The site on this DinB family protein poses a problem of mixed chemistry. Its helices present leucine, tryptophan, methionine and valine side chains among acidic and basic ones, so a binder has to cover a greasy surface without stranding charged groups away from water.

Target sequence: MPVPTVGWLSWHMGWWWTVAMDHLGGRPPRQRTDVGWPGPGAPTIAWLRGLRAEWLGQLDRLTDADLDAPASFPWQDDAGHTVGHMLAWVNAELMKNVAEIGQLRLLRVAGRG

Starting design, an 84-residue minibinder: MTKLEFAKKAFLIIISVLRGDDISSTYKPVFDGNTLTLTLTIEYKDDDGNTKTATLTAVATRKDDGTYAVLDAPNYSFKLKIDD

In silico complex, binder last:
């Protein structure tokens, strides 16, 4: 089967999203090997719901002024990128990833939920 | 709407596709030179049960390594339009 699959897409989204949350929350970013795919269907849905809830919690603690603070994610050599840029990046990456997953769900080839 | 309120609202609309709560969604990438324009159109029901259509547009630029990143400009170029 050609890549990407729903499994790979969901893991990849969960991984970068977890790292984004680590950066926004001020904790050491988890490594790629620290983030495992929890398996098809319900476990992955539960995982992504947890990430959504945590992300919303972090956003609720921000103020508009916080958006002007420097951000180190996702641009590794960043001088001048802000939290506002990071939030825009997260939304754009989510938009891409969830649209790709939605297209695969319409085909129903991975309907193992 | 403030920048933060915009980012939160856009997030909630985008993530509704992942939950399967959208009525329909389409995703359109357009490549033009170093520029990628991403358009996601989502039909959904709001909290009051009204059908809404959201259109989200993001613009990305190809980096030196051949990958794409959202423009260096703030997410203010990340546009959202909601129609009844």
């Amino acid at each position: 089967m050609p890549v990407p699959t729903v499994g790979w897409l969901s893991w990849h989204m969960g991984w970068w999203w977890t790292v984004a949350m680590d950066h926004l929350g001020g904790r050491p970013p988890r490594q790629r090997t620290d983030v495992g795919w929890p398996g098809p269907g319900a476990p992955t849905i539960a995982w992504l719901r947890g990430l959504r809830a945590e992300w919303l919690g972090q956003l609720d603690r921000l103020t508009d002024a916080d958006l002007d603070a420097p951000a180190s994610f996702p641009w590794q050599d960043d001088a001048g990128h802000t939290v506002g840029h990071m939030l825009a990046w997260v939304n754009a990456e989510l938009m891409k990833n969830v649209a790709e997953i939605g297209q695969l769900r319409l085909l129903r080839v991975a309907g193992r939920g | 709407m403030t920048k933060l309120e915009f980012a939160k609202k856009a997030f909630l609309i985008i993530i509704s596709v992942l939950r399967g709560d959208d009525i329909s969604s389409t995703y359109k990438p357009v490549f033009d030179g170093n520029t990628l324009t991403l358009t996601l159109t989502i039909e959904y029901k709001d909290d009051d049960g009204n059908t809404k259509t959201a259109t989200l547009t993001a613009v990305a630029t190809r980096k030196d390594d051949g990958t794409y990143a959202v423009l260096d400009a703030p997410n203010y170029s990340f546009k959202l339009k909601i129609d009844d």

Every structure here is computed, and every gain, loss or lack of change is likewise an estimate, not a measurement.

In the starting model, the binder's first helix supplies most of the interface. Its Phe11 lies among target Trp17, Arg52, Trp55, Leu56 and Leu94, and its Lys8 forms a salt bridge with target Asp60. The binder's strands reach the target helix that bears Met95 and Ala99. Each step mutates the current lead, initially this design, and is compared with it.

## Step 1: L4M

L4M is expected to reduce affinity and is not kept. Near the start of the binder helix, Leu4 nestles against target Leu62, Thr63 and Leu67, while methionine leaves the binder without a reliable placement. Both side chains are hydrophobic, so the patch may prefer the branched shape of leucine to a longer, more flexible chain.

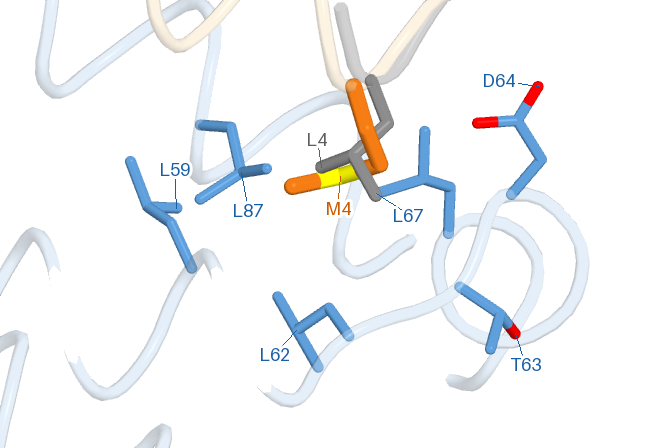
L4M, with the old side chain in gray, the new one in orange and target residues, including Leu62, Thr63, Asp64 and Leu67, in blue. Dashes in these pictures mark polar contacts in a single prediction; the discussion ignores those that don't recur across predictions.

## Step 2: F31R

Predicted binding is stronger with F31R, and this variant becomes the current lead. Neither residue at this position in the binder's first strand holds a consistent target contact. Elsewhere, binder Tyr27 and Leu56 now rest against target Met95. The sheet may settle differently, but no direct contact explains the gain.

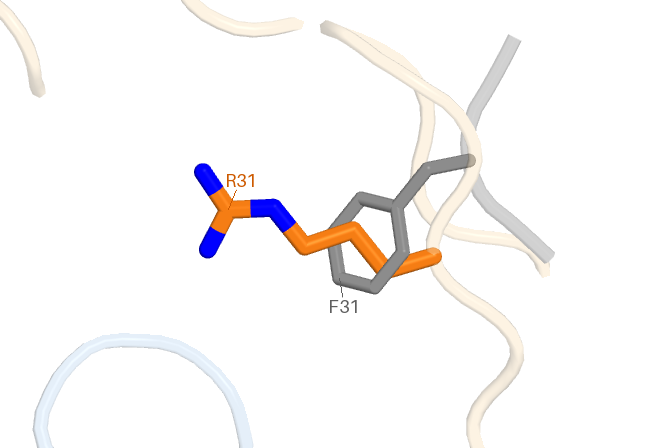
F31R, with the old binder laid onto the new pose and no target residue near enough to draw.

## Step 3: K8Y, L56V, D65N

Together, K8Y, L56V and D65N are predicted to diminish binding greatly, and all are dropped. In the current lead, binder Lys8 lies along target Leu56 and Leu59 and pairs with Asp60. The binder's own Leu56, in the third strand, meets target Met95, and its loop residue Asp65 grazes target Pro2. The variant has no dependable bound arrangement. Losing the lysine charge or shortening the leucine could each be costly, but their effects cannot be separated.

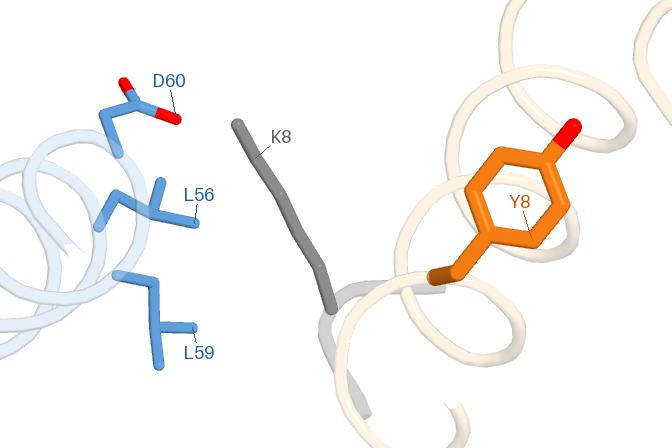
K8Y, with the variant laid onto the earlier pose beside target Leu56, Leu59 and Asp60.

## Step 4: L12F, L18R, V70H

With L12F, L18R and V70H, predicted binding is much weaker, so the current lead stands. Binder helix residues Leu12 and Leu18 contact target Leu56 and Val98, respectively, and Val70 in the fourth strand contacts target Trp89 and Ala92. The mutated binder cannot be placed with confidence. Added bulk or polarity at these hydrophobic contacts is a plausible cause, though no single mutation can be blamed.

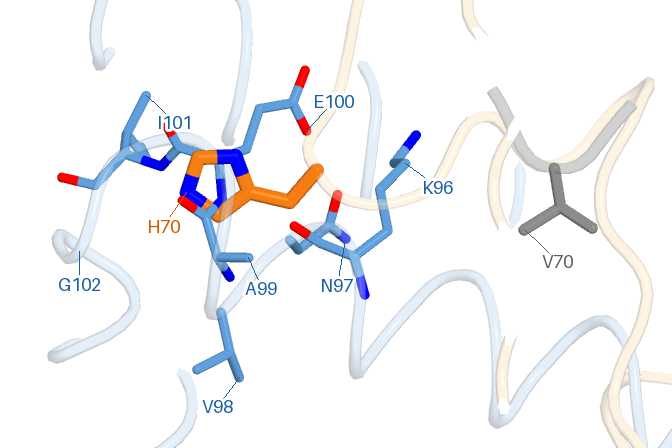
V70H, with the variant laid onto the earlier pose and target residues Lys96 through Gly102 drawn.

## Step 5: Y27F, G66Y, V70F

The combination of Y27F, G66Y and V70F is expected to enhance affinity, and all three are carried forward. In the binder's first strand, Phe27 gives up the tyrosine's hydrogen bond to the target Met95 backbone but lies against Met95, Val98 and Ala99, a nonpolar patch suited to a plain ring. Binder Phe70 keeps the valine's contact with target Ala92 and trades Trp89 for Glu93 and Lys96, whose aliphatic stems can support an aromatic face. Binder Tyr66 only brushes target Glu100, much as the glycine brushed Pro2.

Binder Arg31 also gains a hydrogen bond to the target Ala99 backbone, while binder Leu18 leaves target Val98. The credit belongs to the set as a whole.

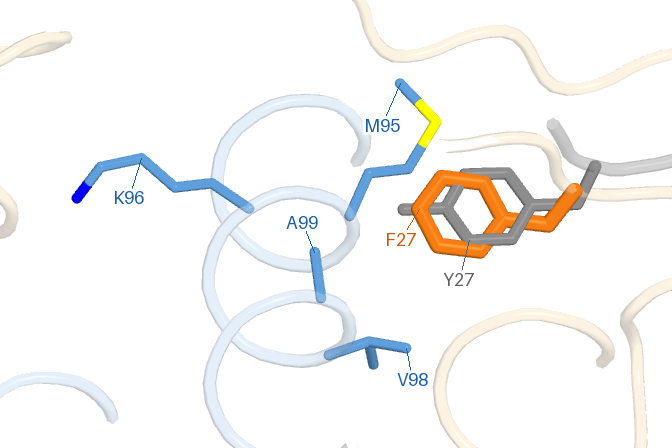
Y27F beside target Met95, Lys96, Val98 and Ala99.

## Step 6: Y66G

The reversion Y66G is predicted to boost binding, giving a new current lead that retains Phe27, Arg31 and Phe70. At the start of the binder's fourth strand, a glancing contact with target Glu100 gives way to equally faint ones with Pro2 and Pro4. Meanwhile, binder Tyr68 gains contact with target Lys96, and binder Tyr76 with target Trp75. Tyr66 thus appears to have been a burden that the accompanying mutations outweighed, perhaps because it hindered the seating of its neighbors.

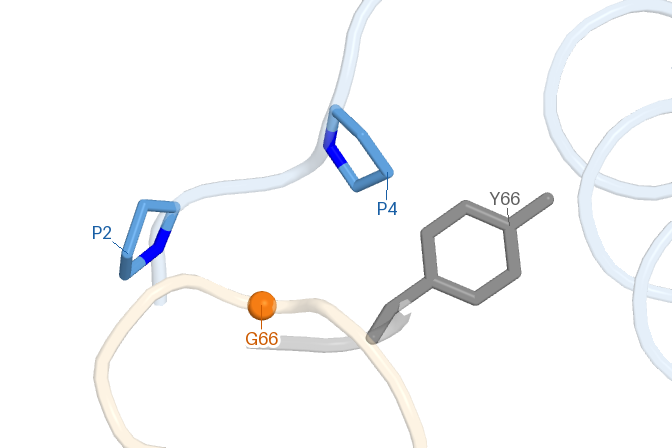
Y66G near target Pro2 and Pro4, with the old binder laid onto the new pose.

## Step 7: F27S

F27S is expected to reduce affinity sharply and is discarded. Binder Phe27 covers target Met95 and Ala99, whereas serine scarcely reaches Ala99. Binder Leu40 moves against target Met95, but binder Tyr68 and Tyr76 lose target Glu100 and Trp75, respectively. A small polar residue seems unable to replace the ring on this patch.

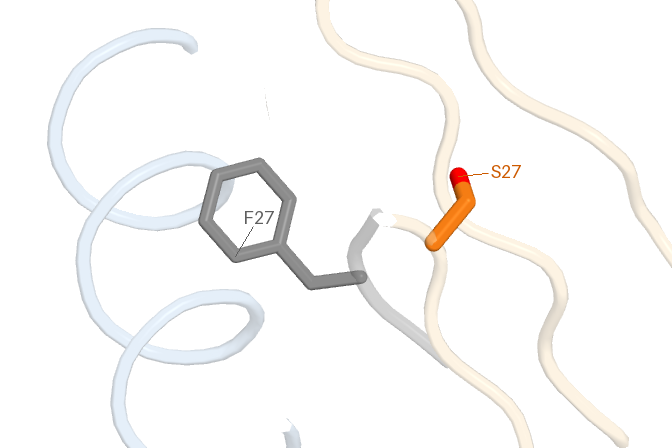
F27S, with the old binder laid onto the new pose and no target residue within drawing range.

## Step 8: G66M

Predicted binding is weaker after G66M, so glycine stays. Methionine finds no lasting partner in place of the faint contacts with target Pro2 and Pro4. Binder Thr67 loses target Trp8, and binder Tyr68 loses both its packing and its backbone hydrogen bond with target Lys96. A new hydrogen bond and packing between binder Tyr76 and target Glu93 apparently fail to compensate.

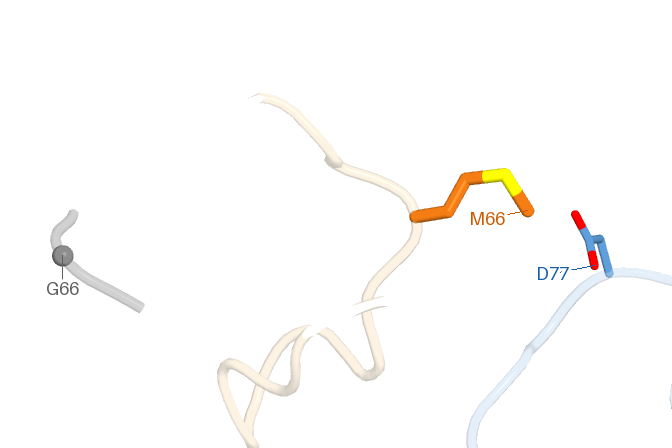
G66M with target Asp77, the old binder laid onto the new pose.

## Step 9: A10L

A10L is predicted to diminish binding substantially and is not retained. Alanine and leucine alike only skim target Asn91 from the binder helix. Other contacts rearrange: binder Leu18, Leu40 and Phe70 pick up target Met13, Met95 and Trp89, respectively, while binder Ile15 loses target Trp17 and binder Tyr76 and Phe78 lose target Trp75. The added bulk may disturb how the binder's helix and sheet fit together.

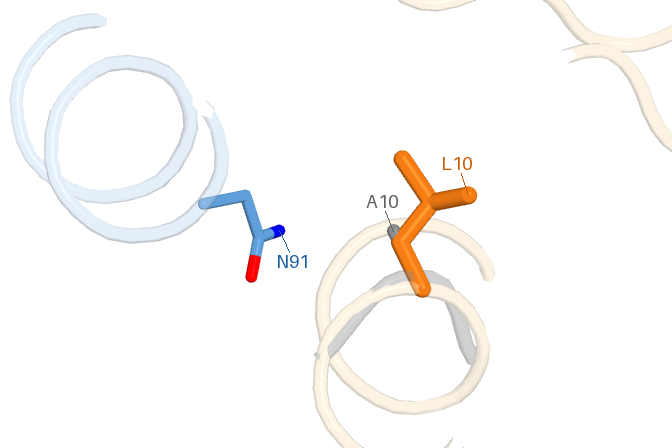
A10L next to target Asn91.

## Step 10: A10S, L40A, D65E

For A10S, L40A and D65E together, predicted binding is far weaker, and none is kept. The original binder residues make only marginal contact with target Asn91, Met95 and Pro2, respectively, yet the variant has no well-defined binding position. Those contacts do not explain the loss. A polar group in the helix and a shorter side chain in the second strand might loosen the binder's own core.

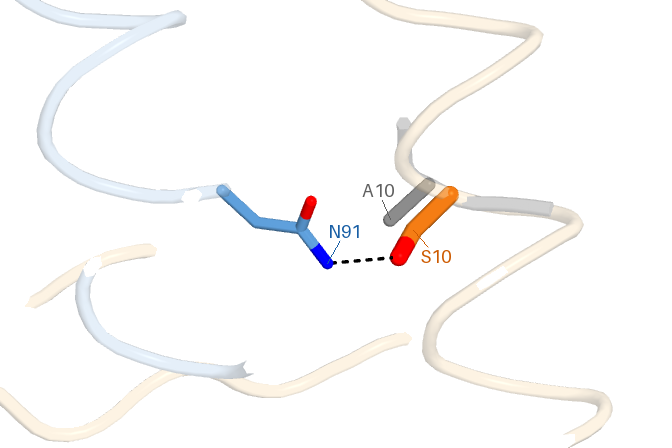
A10S next to target Asn91.

## Step 11: G66D

G66D is expected to reduce affinity greatly, leaving the current lead in place. Aspartate loses the light touch on target Pro2 and Pro4 and makes no stable contact of its own. As with methionine, binder Thr67 and Tyr68 let go of target Trp8 and Lys96. Aromatic, aliphatic and acidic residues all trail glycine here, suggesting a need for its small size or backbone freedom.

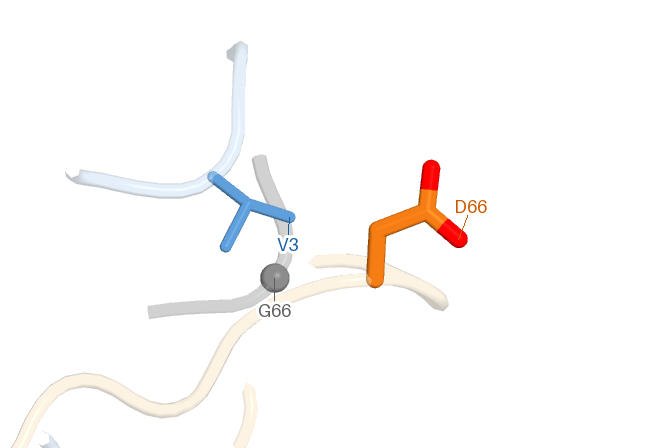
G66D near target Val3, with the old binder laid onto the new pose.

## Step 12: D65Y

With D65Y, predicted binding is weaker, and the mutation is set aside. This binder loop position swaps a slight contact with target Pro2 for one with Lys96. Binder Leu36, Leu38 and Ala73 gain target Lys96, Ala92 and Trp89, respectively. However, binder Leu56 leaves target Asn91 and Met95, and binder Tyr68 loses its backbone hydrogen bond with target Lys96. The sheet seems to adopt a less favorable fit.

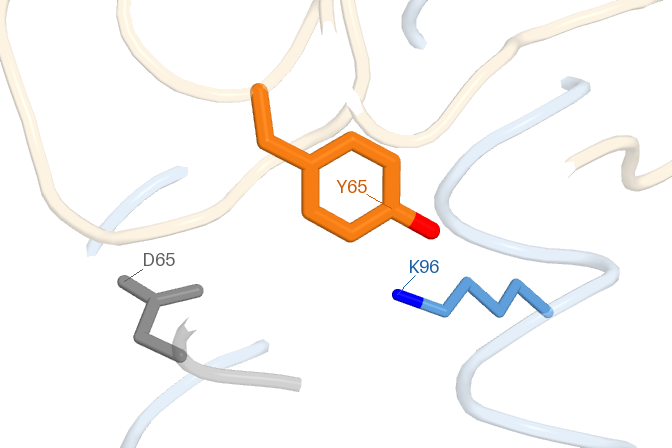
D65Y near target Lys96, with the old binder laid onto the new pose.

## Step 13: R31Y

R31Y leaves predicted binding essentially unchanged, and the current lead keeps arginine. Both binder residues hydrogen-bond to the target Ala99 backbone and lie against Gln103. Tyrosine lacks arginine's hydrogen bond to Gln103, while binder Leu18 gains target Met13. A long side chain that can donate a hydrogen bond may matter more here than positive charge.

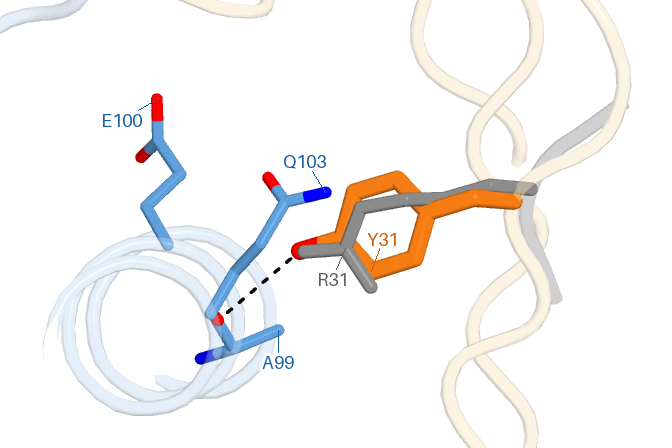
R31Y beside target Ala99, Glu100 and Gln103.

## Step 14: T2H, A7H, P74I

T2H, A7H and P74I are jointly predicted to diminish binding severely and are dropped. Binder His2 preserves threonine's hydrogen bond and packing with target Asp64, and binder loop position 74 has no regular partner either way. In the binder helix, His7 keeps alanine's contacts with target Leu87 and Asn91 and adds Ala88. The binder shifts, gaining some contacts while its Leu38, Leu56 and Thr67 lose target Met95, Asn91 and Trp8, respectively. Crowding by His7 is one possible cause, but it is not isolated.

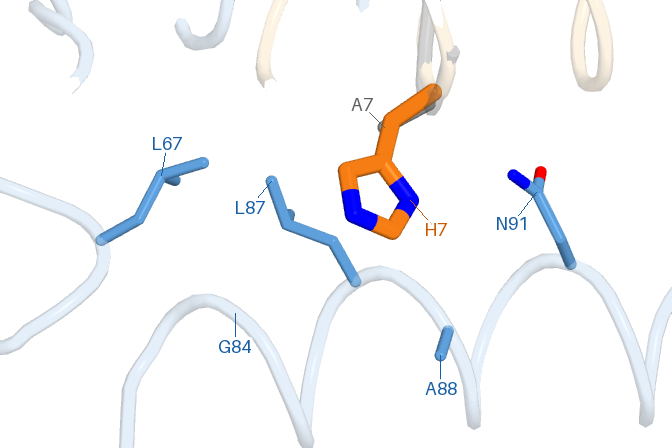
A7H among target Leu67, Gly84, Leu87, Ala88 and Asn91.

## Step 15: V17M, A60V, T67A

Combining V17M, A60V and T67A is expected to reduce affinity, so the current lead is unchanged. Binder Met17 holds target Val98 more loosely than valine does, while binder Val60 keeps alanine's contact with target Lys96. Binder Thr67 rests on target Pro4 and Trp8, whereas alanine merely grazes Met1. Binder Tyr68 also loses its backbone hydrogen bond, and binder Phe70 leaves target Ala92 and Glu93. A loosened fourth strand may contribute, though the responsible mutation is uncertain.

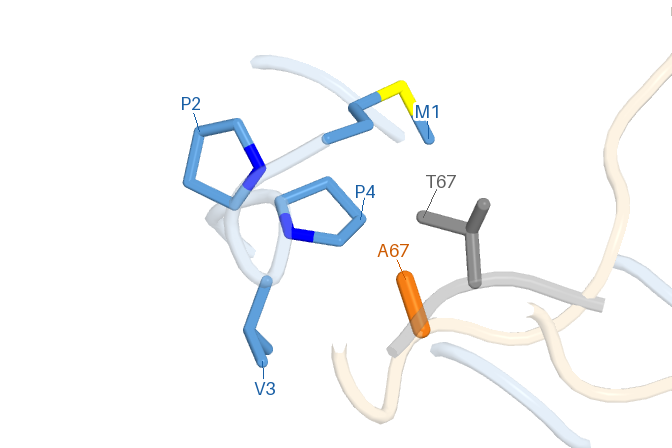
T67A near target Met1 through Pro4, with the old binder laid onto the new pose.

## Step 16: T2Y

Predicted binding is much weaker with T2Y, which is not kept. In the binder's N-terminal loop, Thr2 sits against target Asp64 and hydrogen-bonds to it, but the tyrosine variant yields no trustworthy complex. Histidine preserved these contacts in step 14, so a ring alone is probably not the obstacle, and tyrosine's greater length may be.

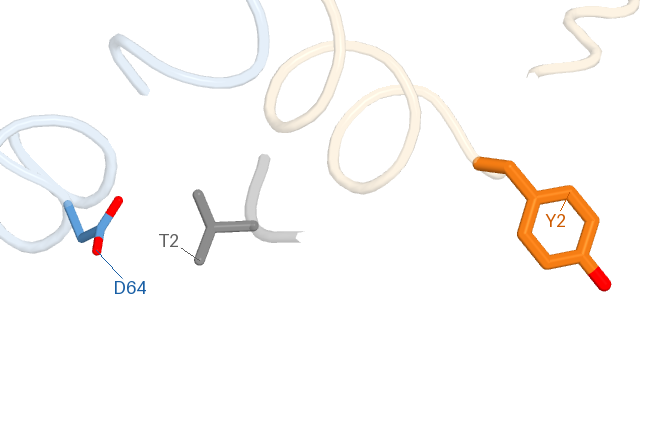
T2Y, with the variant laid onto the earlier pose beside target Asp64.

## What the predictions favor

The best design is the lead from step 6, carrying Y27F, F31R and V70F. Its interface is modelled with confidence, and its predicted binding is far stronger than that of the starting design.

Final sequence: MTKLEFAKKAFLIIISVLRGDDISSTFKPVRDGNTLTLTLTIEYKDDDGNTKTATLTAVATRKDDGTYAFLDAPNYSFKLKIDD

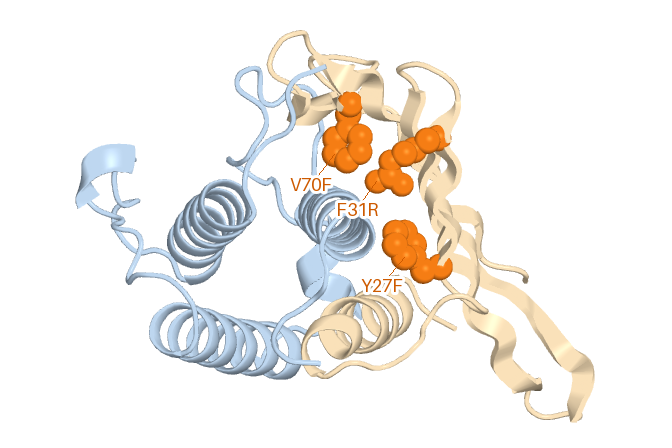
The final complex, with the target in pale blue, the binder in pale orange and the side chains changed by Y27F, F31R and V70F as orange spheres.

The predictions favor a binder helix with a hydrophobic face built from Leu4, Phe11, Ile14, Ile15 and Val17, with Thr2 and Lys8 meeting target Asp64 and Asp60. On the binder's sheet, they favor an aromatic ring at 27 over target Met95 and Ala99, a long hydrogen-bond donor at 31, and phenylalanine at 70 against target Ala92, Glu93 and Lys96, although Y27F and V70F are supported only as a pair. Glycine is preferred at binder position 66, apparently letting Thr67 and Tyr68 reach the target.

They argue against methionine at binder position 4, tyrosine at 2 or 65, added bulk at 10, a small polar residue at 27 and a side chain at 66. Less certainly, they discourage removing the Lys8 charge, enlarging Ala7 or making the binder's hydrophobic contacts polar.